# Binder replacements against UPF0102 protein SAMN05444583_101238

The target is the bacterial UPF0102 protein SAMN05444583_101238.

Target sequence: MARNLELGALGEDMAAGHLTRAGMTILARNWRCRYGELDLIARDGEAVVFVEVKTRSGRGYGTPAEAVTFAKRGRIRRLAGLWLAEQPHGWRQVRFDVVAVIVESGRDPVLEHLRAVF

Starting minibinder sequence: SKAYRIIITLDGIEYDALAVRFPNMAKEEPEVVVAELFNVPEPPEEDVYEKLDAKAYEIIEALQ

In silico complex, binder last:
Amino acid sequence: MARNLELGALGEDMAAGHLTRAGMTILARNWRCRYGELDLIARDGEAVVFVEVKTRSGRGYGTPAEAVTFAKRGRIRRLAGLWLAEQPHGWRQVRFDVVAVIVESGRDPVLEHLRAVF
Amino acid sequence: SKAYRIIITLDGIEYDALAVRFPNMAKEEPEVVVAELFNVPEPPEEDVYEKLDAKAYEIIEALQ
Repeated sequence: MARNLELGALGEDMAAGHLTRAGMTILARNWRCRYGELDLIARDGEAVVFVEVKTRSGRGYGTPAEAVTFAKRGRIRRLAGLWLAEQPHGWRQVRFDVVAVIVESGRDPVLEHLRAVF
Repeated sequence: SKAYRIIITLDGIEYDALAVRFPNMAKEEPEVVVAELFNVPEPPEEDVYEKLDAKAYEIIEALQ
């Protein structure tokens, strides 16, 4: 449990750094409500982008897009809806991205940013 | 985005819902999600939410 939290926090920090270097603005990290949590919320021009961060400690199974199940996508969309309903202004576009971070001992971390995966 | 407080009837059950319409989705995904249900003790299964989303879309389109 503690090791998973440390790995997840590292992955989220790396994802946030990547998004910022790509020109996006981080609006929220670890936004929580009674129904769950959104990892990162960012602005990319006129779009608000909800970013799911997947951090793994080894080369894995499938693609990052396949790591977000259909049920998880539904939950992420519902949570995004709640966040949007709380905002004082509207957004012109909504996008859902995935950032996959692979961290292995003795190797540089690998980061993949998959845009508009759902 | 725009939020709507609506009543959705599905299989004879009335749901008091907060529905949100997303602006300009990048993929062919449902534009409307039911974000919250106020009159149920437990969130329903995901397949029920899919049906509620579809009904919410119909209701919201009819308001345009």

Every structure and every effect on binding below comes from computational prediction, not measurement.

## Mutant 1

Q: Say we engineer Ala3Gly + Glu29Arg + Ala35Gly into the binder. Gain, loss, or no real change in predicted binding?

A: A large predicted loss, and the mutant cannot be placed reliably on the target. In the starting design, binder Glu29 pairs with target Arg77, and binder Ala35 rests on target Gly81 and Leu82. Charge reversal may cause repulsion and the glycines may loosen two strands, but these effects cannot be separated.

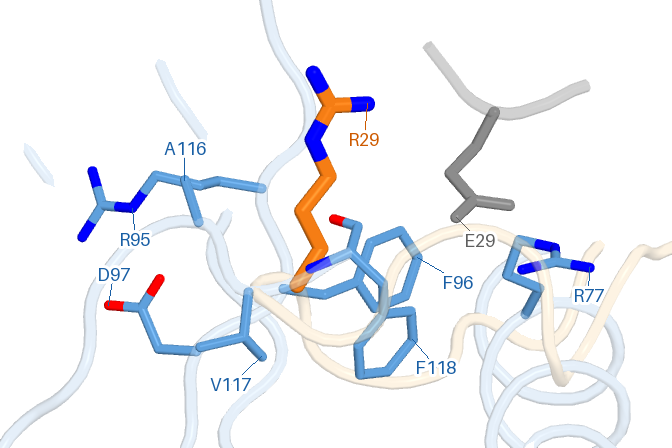
Glu29Arg laid onto the earlier pose, with the old side chain gray, the new one orange and target residues, including Arg77 and Phe118, blue. Only one of the repeated predictions is pictured each time, with dashes for its possible hydrogen bonds; a bond that most other predictions lack is treated as absent in the text.

## Mutant 2

Q: Is Lys27Ile predicted to retain less affinity than the starting design?

A: No, it is predicted to retain about the same, and is not kept. Either side chain in this loop lies against target Phe118, suggesting that the contact needs no positive charge.

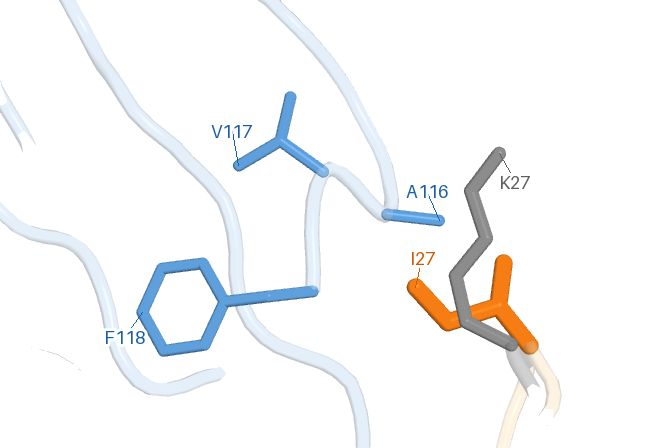
Lys27Ile with target Ala116, Val117 and Phe118.

## Mutant 3

Q: How would you characterise the predicted effect of Ala3Met?

A: Unfavourable: modelled binding suffers. Alanine, on the first strand, only grazes target Ala85. Methionine reaches it fully, but binder Ser1 leaves target Leu84. The longer side chain may nudge this edge of the binder out of position.

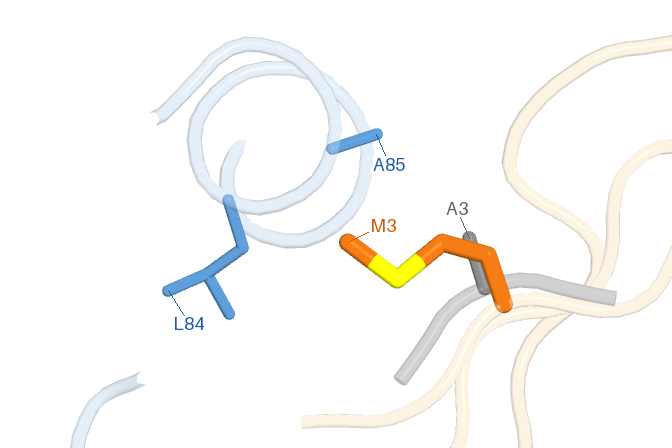
Ala3Met with target Leu84 and Ala85.

## Mutant 4

Q: Say we introduce Tyr49Trp. Gain, loss, or no real change in predicted binding?

A: A predicted gain, making this the best design so far. Tyrosine on the binder's helix lies against target Arg78; the larger tryptophan keeps that contact and also reaches target Tyr35. Binder Leu37 gains backbone hydrogen bonds to target Arg34 and Tyr35. A closer fit to this target loop plausibly outweighs two losses: binder Glu36's hydrogen bond to target Tyr35 and binder Ser1's contact with target Leu84.

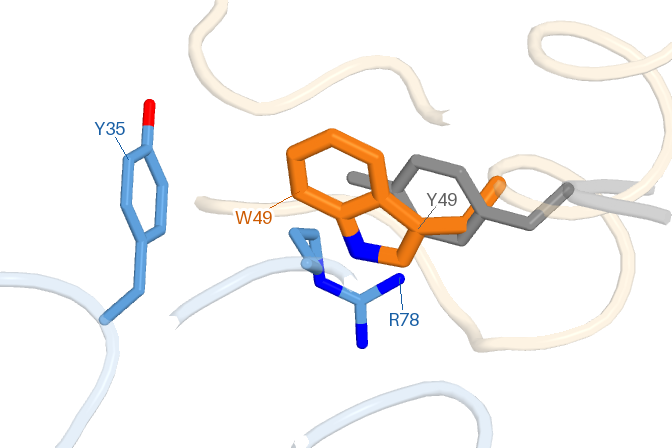
Tyr49Trp with target Tyr35 and Arg78.

## Mutant 5

Q: Is Leu18Trp predicted to retain less affinity than the best design so far?

A: Yes, its predicted affinity is lower. Leucine on the second strand touches target Ala85, and tryptophan adds target Leu82. The added contact does not explain the decline, though the rigid ring may fit awkwardly against the target helix.

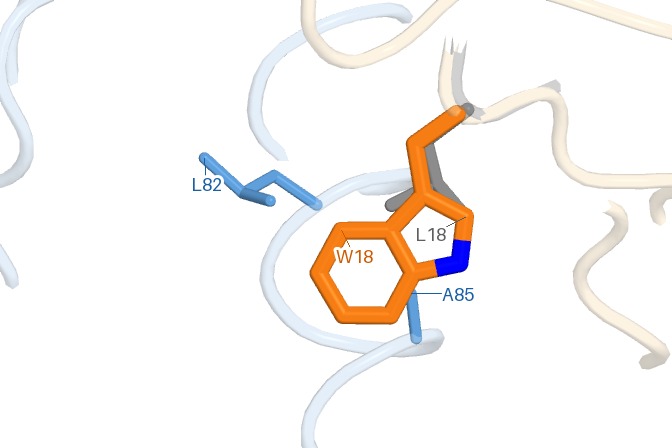
Leu18Trp with target Leu82 and Ala85.

## Mutant 6

Q: What is the predicted effect of Pro43Trp on binding?

A: Strongly unfavourable in the prediction. This loop position still touches target Tyr35, but binder Trp49 no longer does, and binder Leu37 loses its backbone hydrogen bonds to the target loop. Exchanging a compact, stiff proline for a bulky ring appears to undo the arrangement gained in mutant 4.

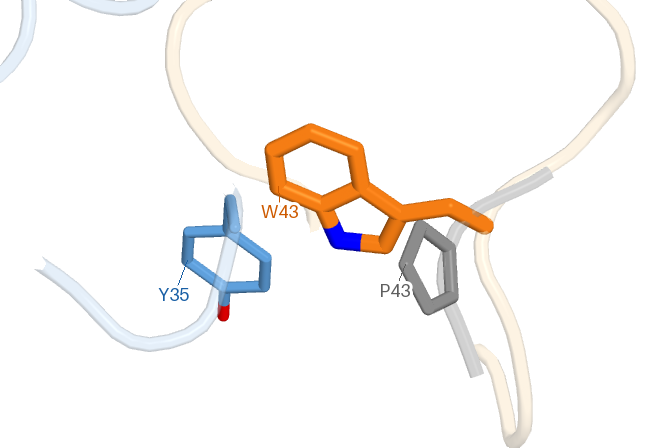
Pro43Trp with target Tyr35.

## Mutant 7

Q: Say we make Asp47Glu. Does predicted binding rise, fall or hold?

A: It holds about level in the prediction, and the replacement is not kept. This helix position retains its charge and has no lasting contact with the target in either form.

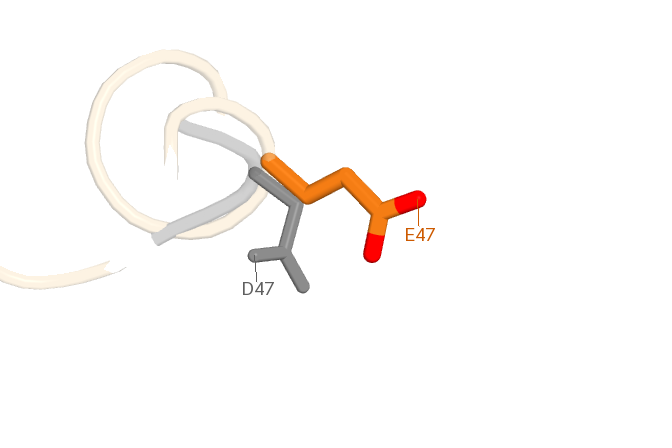
Asp47Glu, with no target residue near enough to draw.

## Mutant 8

Q: Is Ser1Ile + Leu18Val + Val40Trp expected to retain less affinity than the best design so far?

A: Yes, far less is expected. At the binder's tip, Ile1 adds contacts with target Leu84 and Val94, while binder Trp40, in a loop, gains a backbone hydrogen bond to target Arg34. The shorter Val18, however, no longer reaches target Ala85. That gap may matter, but no single replacement can be blamed.

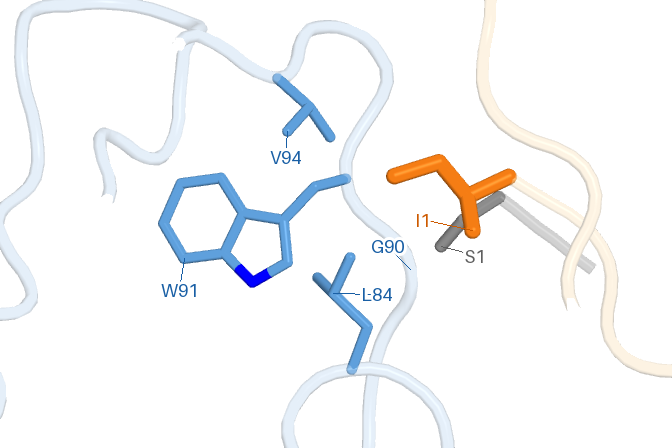
Ser1Ile with target Leu84, Gly90, Trp91 and Val94.

## Mutant 9

Q: How would you characterise the predicted effect of Ala3Tyr + Met25Leu + Val33Asp?

A: Unfavourable: computed binding suffers greatly. Tyr3 hydrogen bonds to the target helix's backbone, Leu25 meets target Phe96, and Asp33, on the third strand, trades contact with target Arg78 for a salt bridge to Arg77. Meanwhile binder Ser1, Val20 and Pro23 lose links to target Trp91, Gly81 and Arg92, respectively. The new interactions may come at the expense of the overall fit.

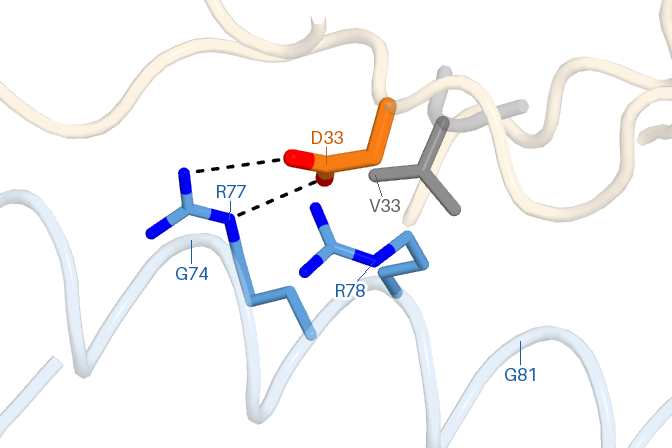
Val33Asp with target Gly74, Arg77, Arg78 and Gly81.

## Mutant 10

Q: Say we engineer in Ser1Val + Glu36Ser + Pro43Ile. Gain, loss, or no real change in predicted binding?

A: A large predicted loss. Val1 picks up target Leu84 and Ile43 picks up target Arg34, while Ser36 hydrogen bonds to target Tyr35 but gives up Leu82. Binder Leu37 loses its backbone bond to target Arg34, so a disturbed fit at that loop is one possible cause.

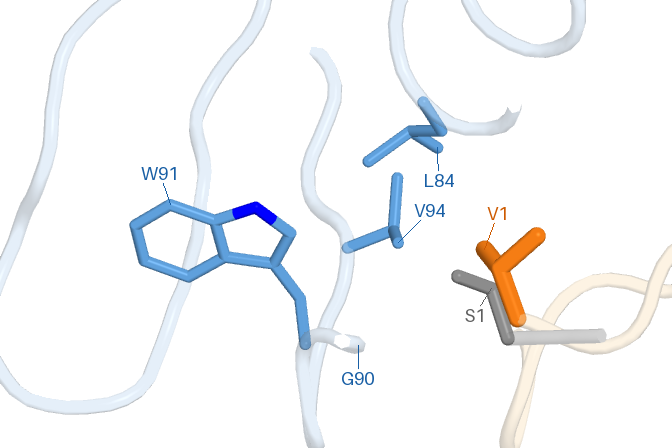
Ser1Val with target Leu84, Gly90, Trp91 and Val94.

## Mutant 11

Q: Is Ala26Gly + Pro43Glu + Ala62Lys predicted to retain less affinity than the best design so far?

A: No, predicted affinity is about the same, and the mutant is set aside. Binder positions 26 and 62 have no stable target contact before or after. Glu43 stays on target Tyr35 and adds a salt bridge to target Arg78, but binder Glu29 loses its bridge to target Arg77 and binder Trp49 leaves target Tyr35. Gains and losses may cancel.

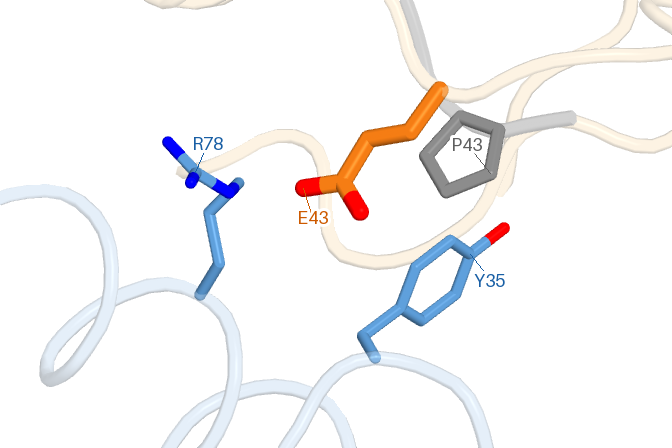
Pro43Glu with target Tyr35 and Arg78.

## Mutant 12

Q: What is the predicted effect of Ser1Phe + Met25Leu + Glu29Lys?

A: Unfavourable: modelled binding falls steeply. Phe1 spreads over target Leu84, Ala85 and Gly90, but Leu25 loses methionine's faint contacts and Lys29 gives up the salt bridge to target Arg77. A positive charge near that arginine is a plausible liability, although it is not tested alone.

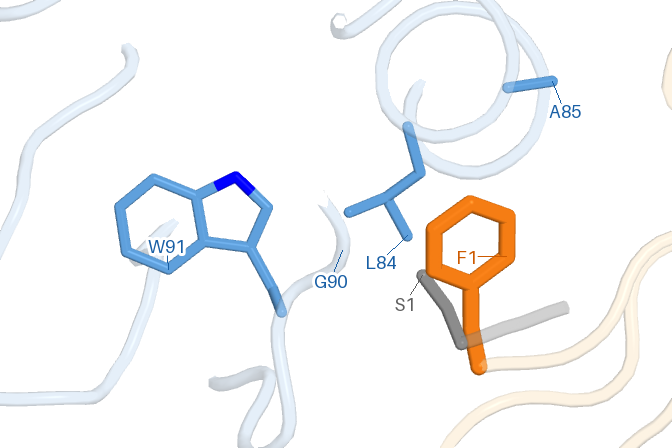
Ser1Phe with target Leu84, Ala85, Gly90 and Trp91.

## Mutant 13

Q: Say we introduce Ile7Tyr + Val20Ile + Trp49Tyr. Gain, loss, or no real change in predicted binding?

A: A predicted loss. On the binder's strands, position 7 stays out of the interface and position 20 still touches target Gly81. Restoring Tyr49 removes that position's contact with target Tyr35, and binder Leu37's backbone bonds to the target loop vanish. This mirrors mutant 4, which suggests the reversal contributes.

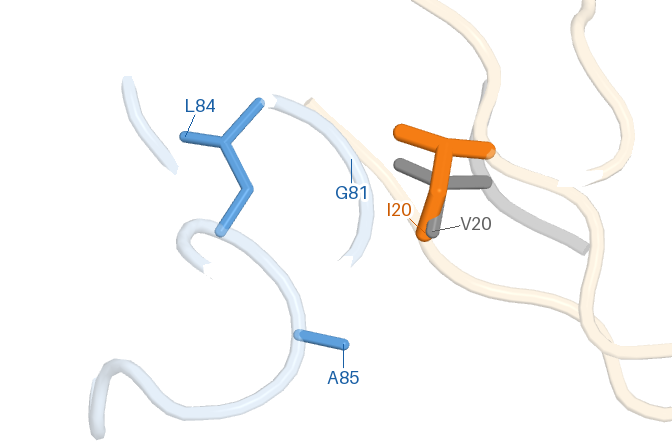
Val20Ile with target Gly81, Leu84 and Ala85.

## Mutant 14

Q: Is Ala35Lys expected to retain less affinity than the best design so far?

A: Yes, far less is expected, and no dependable binding arrangement emerges. Binder Ala35, on the third strand, sits against target Gly81 and Leu82. Glycine has no side chain and allows a very close approach, probably leaving no room for a long, charged lysine.

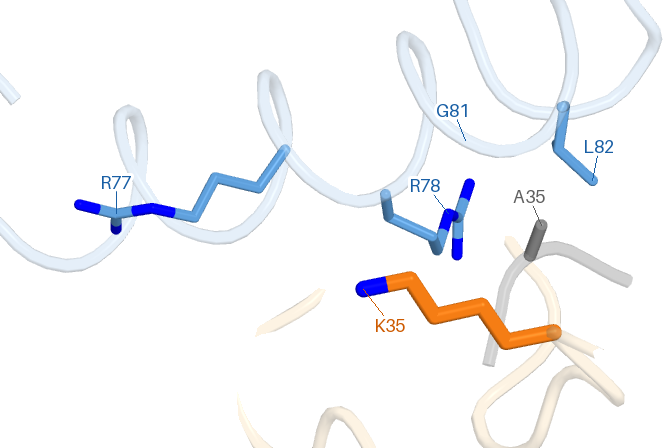
Ala35Lys with target Arg77, Arg78, Gly81 and Leu82.

## Mutant 15

Q: How would you characterise the predicted effect of Leu18Glu + Glu29Ala + Leu37Ile?

A: Unfavourable: computed binding suffers badly. Ile37 preserves the backbone bonds to target Arg34 and Tyr35, but Glu18 only brushes target Ala85, and Ala29 cannot form a salt bridge with target Arg77. Weakening a nonpolar contact and removing a charge pair together may explain the drop.

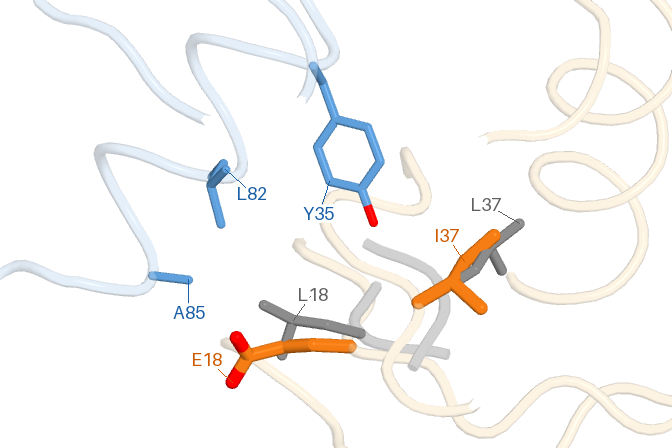
Leu37Ile and Leu18Glu with target Tyr35, Leu82 and Ala85.

## Mutant 16

Q: Say we engineer in Ile8Val + Met25Glu + Trp49Tyr. Gain, loss, or no real change in predicted binding?

A: A large predicted gain, and all three replacements enter the best design so far. Binder Met25 only skims target Arg77 and Phe96. Glutamate at this loop position forms a salt bridge with target Arg95 and backbone hydrogen bonds with target Gln93 and Val94, fastening the loop along a target strand. Position 8 makes no lasting target contact, and Tyr49 gives up target Tyr35. Glu25 is thus the likeliest contributor, though no mutant isolates it.

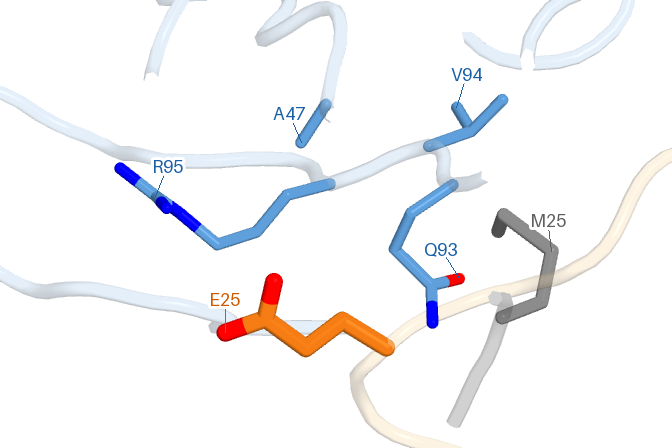
Met25Glu with target Gln93, Val94 and Arg95, the old binder laid onto the new pose.

## Mutant 17

Q: Is Glu46Leu predicted to retain less affinity than the best design so far?

A: No, predicted affinity is about level, and Glu46 stays. This helix position exchanges a salt bridge with target Arg78 for nonpolar contact with target Ala71. Either the bridge is worth little or the new contact compensates.

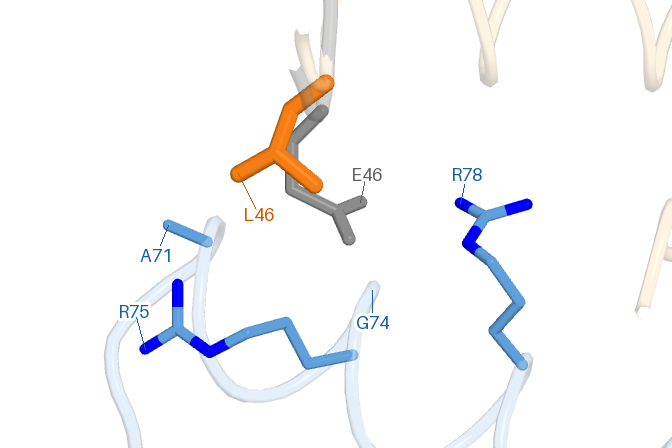
Glu46Leu with target Ala71, Gly74, Arg75 and Arg78.

## Mutant 18

Q: What is the predicted effect of Glu46Tyr?

A: Neutral: modelled binding is essentially unaltered, and the replacement is not kept. Tyrosine also gives up the bridge to target Arg78, settling against target Phe70 and Ala71. The position seems to have both charged and nonpolar partners within reach.

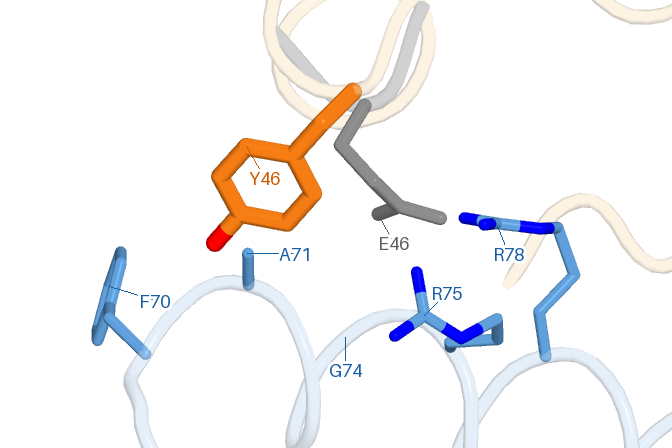
Glu46Tyr with target Phe70, Ala71 and Arg78.

## Mutant 19

Q: Say we introduce Glu25Ser + Glu31His + Glu36Arg. Gain, loss, or no real change in predicted binding?

A: A large predicted loss. Binder positions 25 and 31 lose their salt bridges to target Arg95 and Arg77, respectively, and position 36 loses its hydrogen bond to target Tyr35. Binder Pro23's backbone bond to target Val94 also goes. Removing three acids and adding a base probably suits this arginine-rich surface poorly, though each replacement's share is unknown.

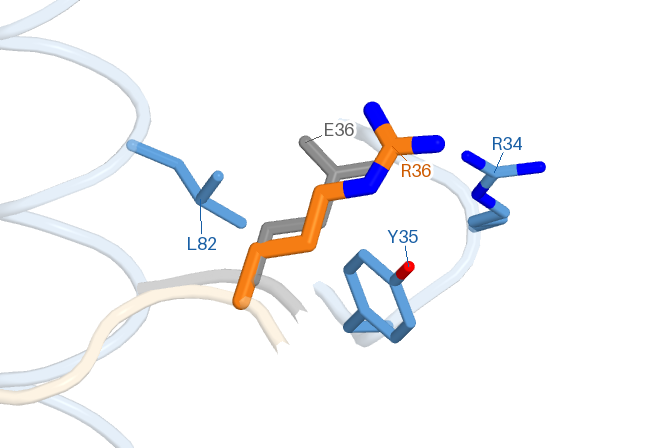
Glu36Arg with target Arg34, Tyr35 and Leu82.

## What the target wants from a binder

The best design overall is mutant 16, predicted to bind far better than the start. Because position 49 returns to tyrosine, its net changes are Ile8Val + Met25Glu.

Final sequence: SKAYRIIVTLDGIEYDALAVRFPNEAKEEPEVVVAELFNVPEPPEEDVYEKLDAKAYEIIEALQ

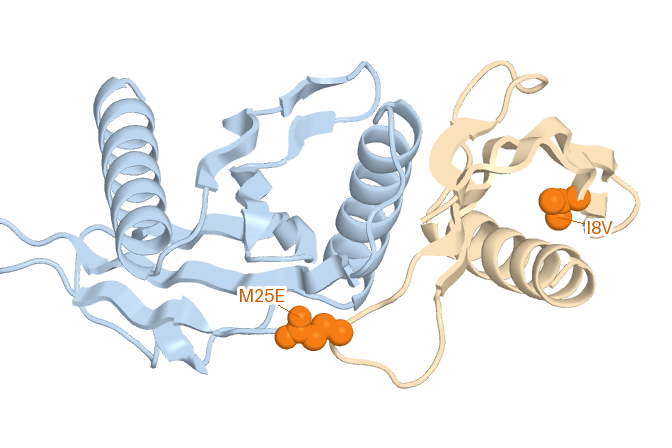
The final complex, with the target pale blue, the binder pale orange and side chains that differ from the start as orange spheres.

The predictions favour acidic side chains facing the target's arginines: binder Glu25 at Arg95, Glu31 at Arg77 and Glu46 at Arg78, although leucine or tyrosine serves about as well at 46. They also favour a binder loop at positions 23 to 25 that hydrogen bonds along target Gln93 and Val94, with the binder's aromatic Phe22 resting on target Leu84, Val94 and Phe96.

Against the target helix, the favoured binder residues are compact and nonpolar: Ala3, Val20, Val33 and Ala35. Binder Glu36 and Pro43 hold target Tyr35, and an aromatic ring at binder position 49 covers target Arg78.

The predictions argue against extra bulk at binder positions 3, 18, 35 and 43, where enlarging the side chain alone does harm. Less certainly, since the evidence comes from combined replacements, they discourage a hydrophobic residue at position 1 and the removal of Glu29. An added contact is no guarantee of better predicted binding, so each is best judged alongside what it displaces.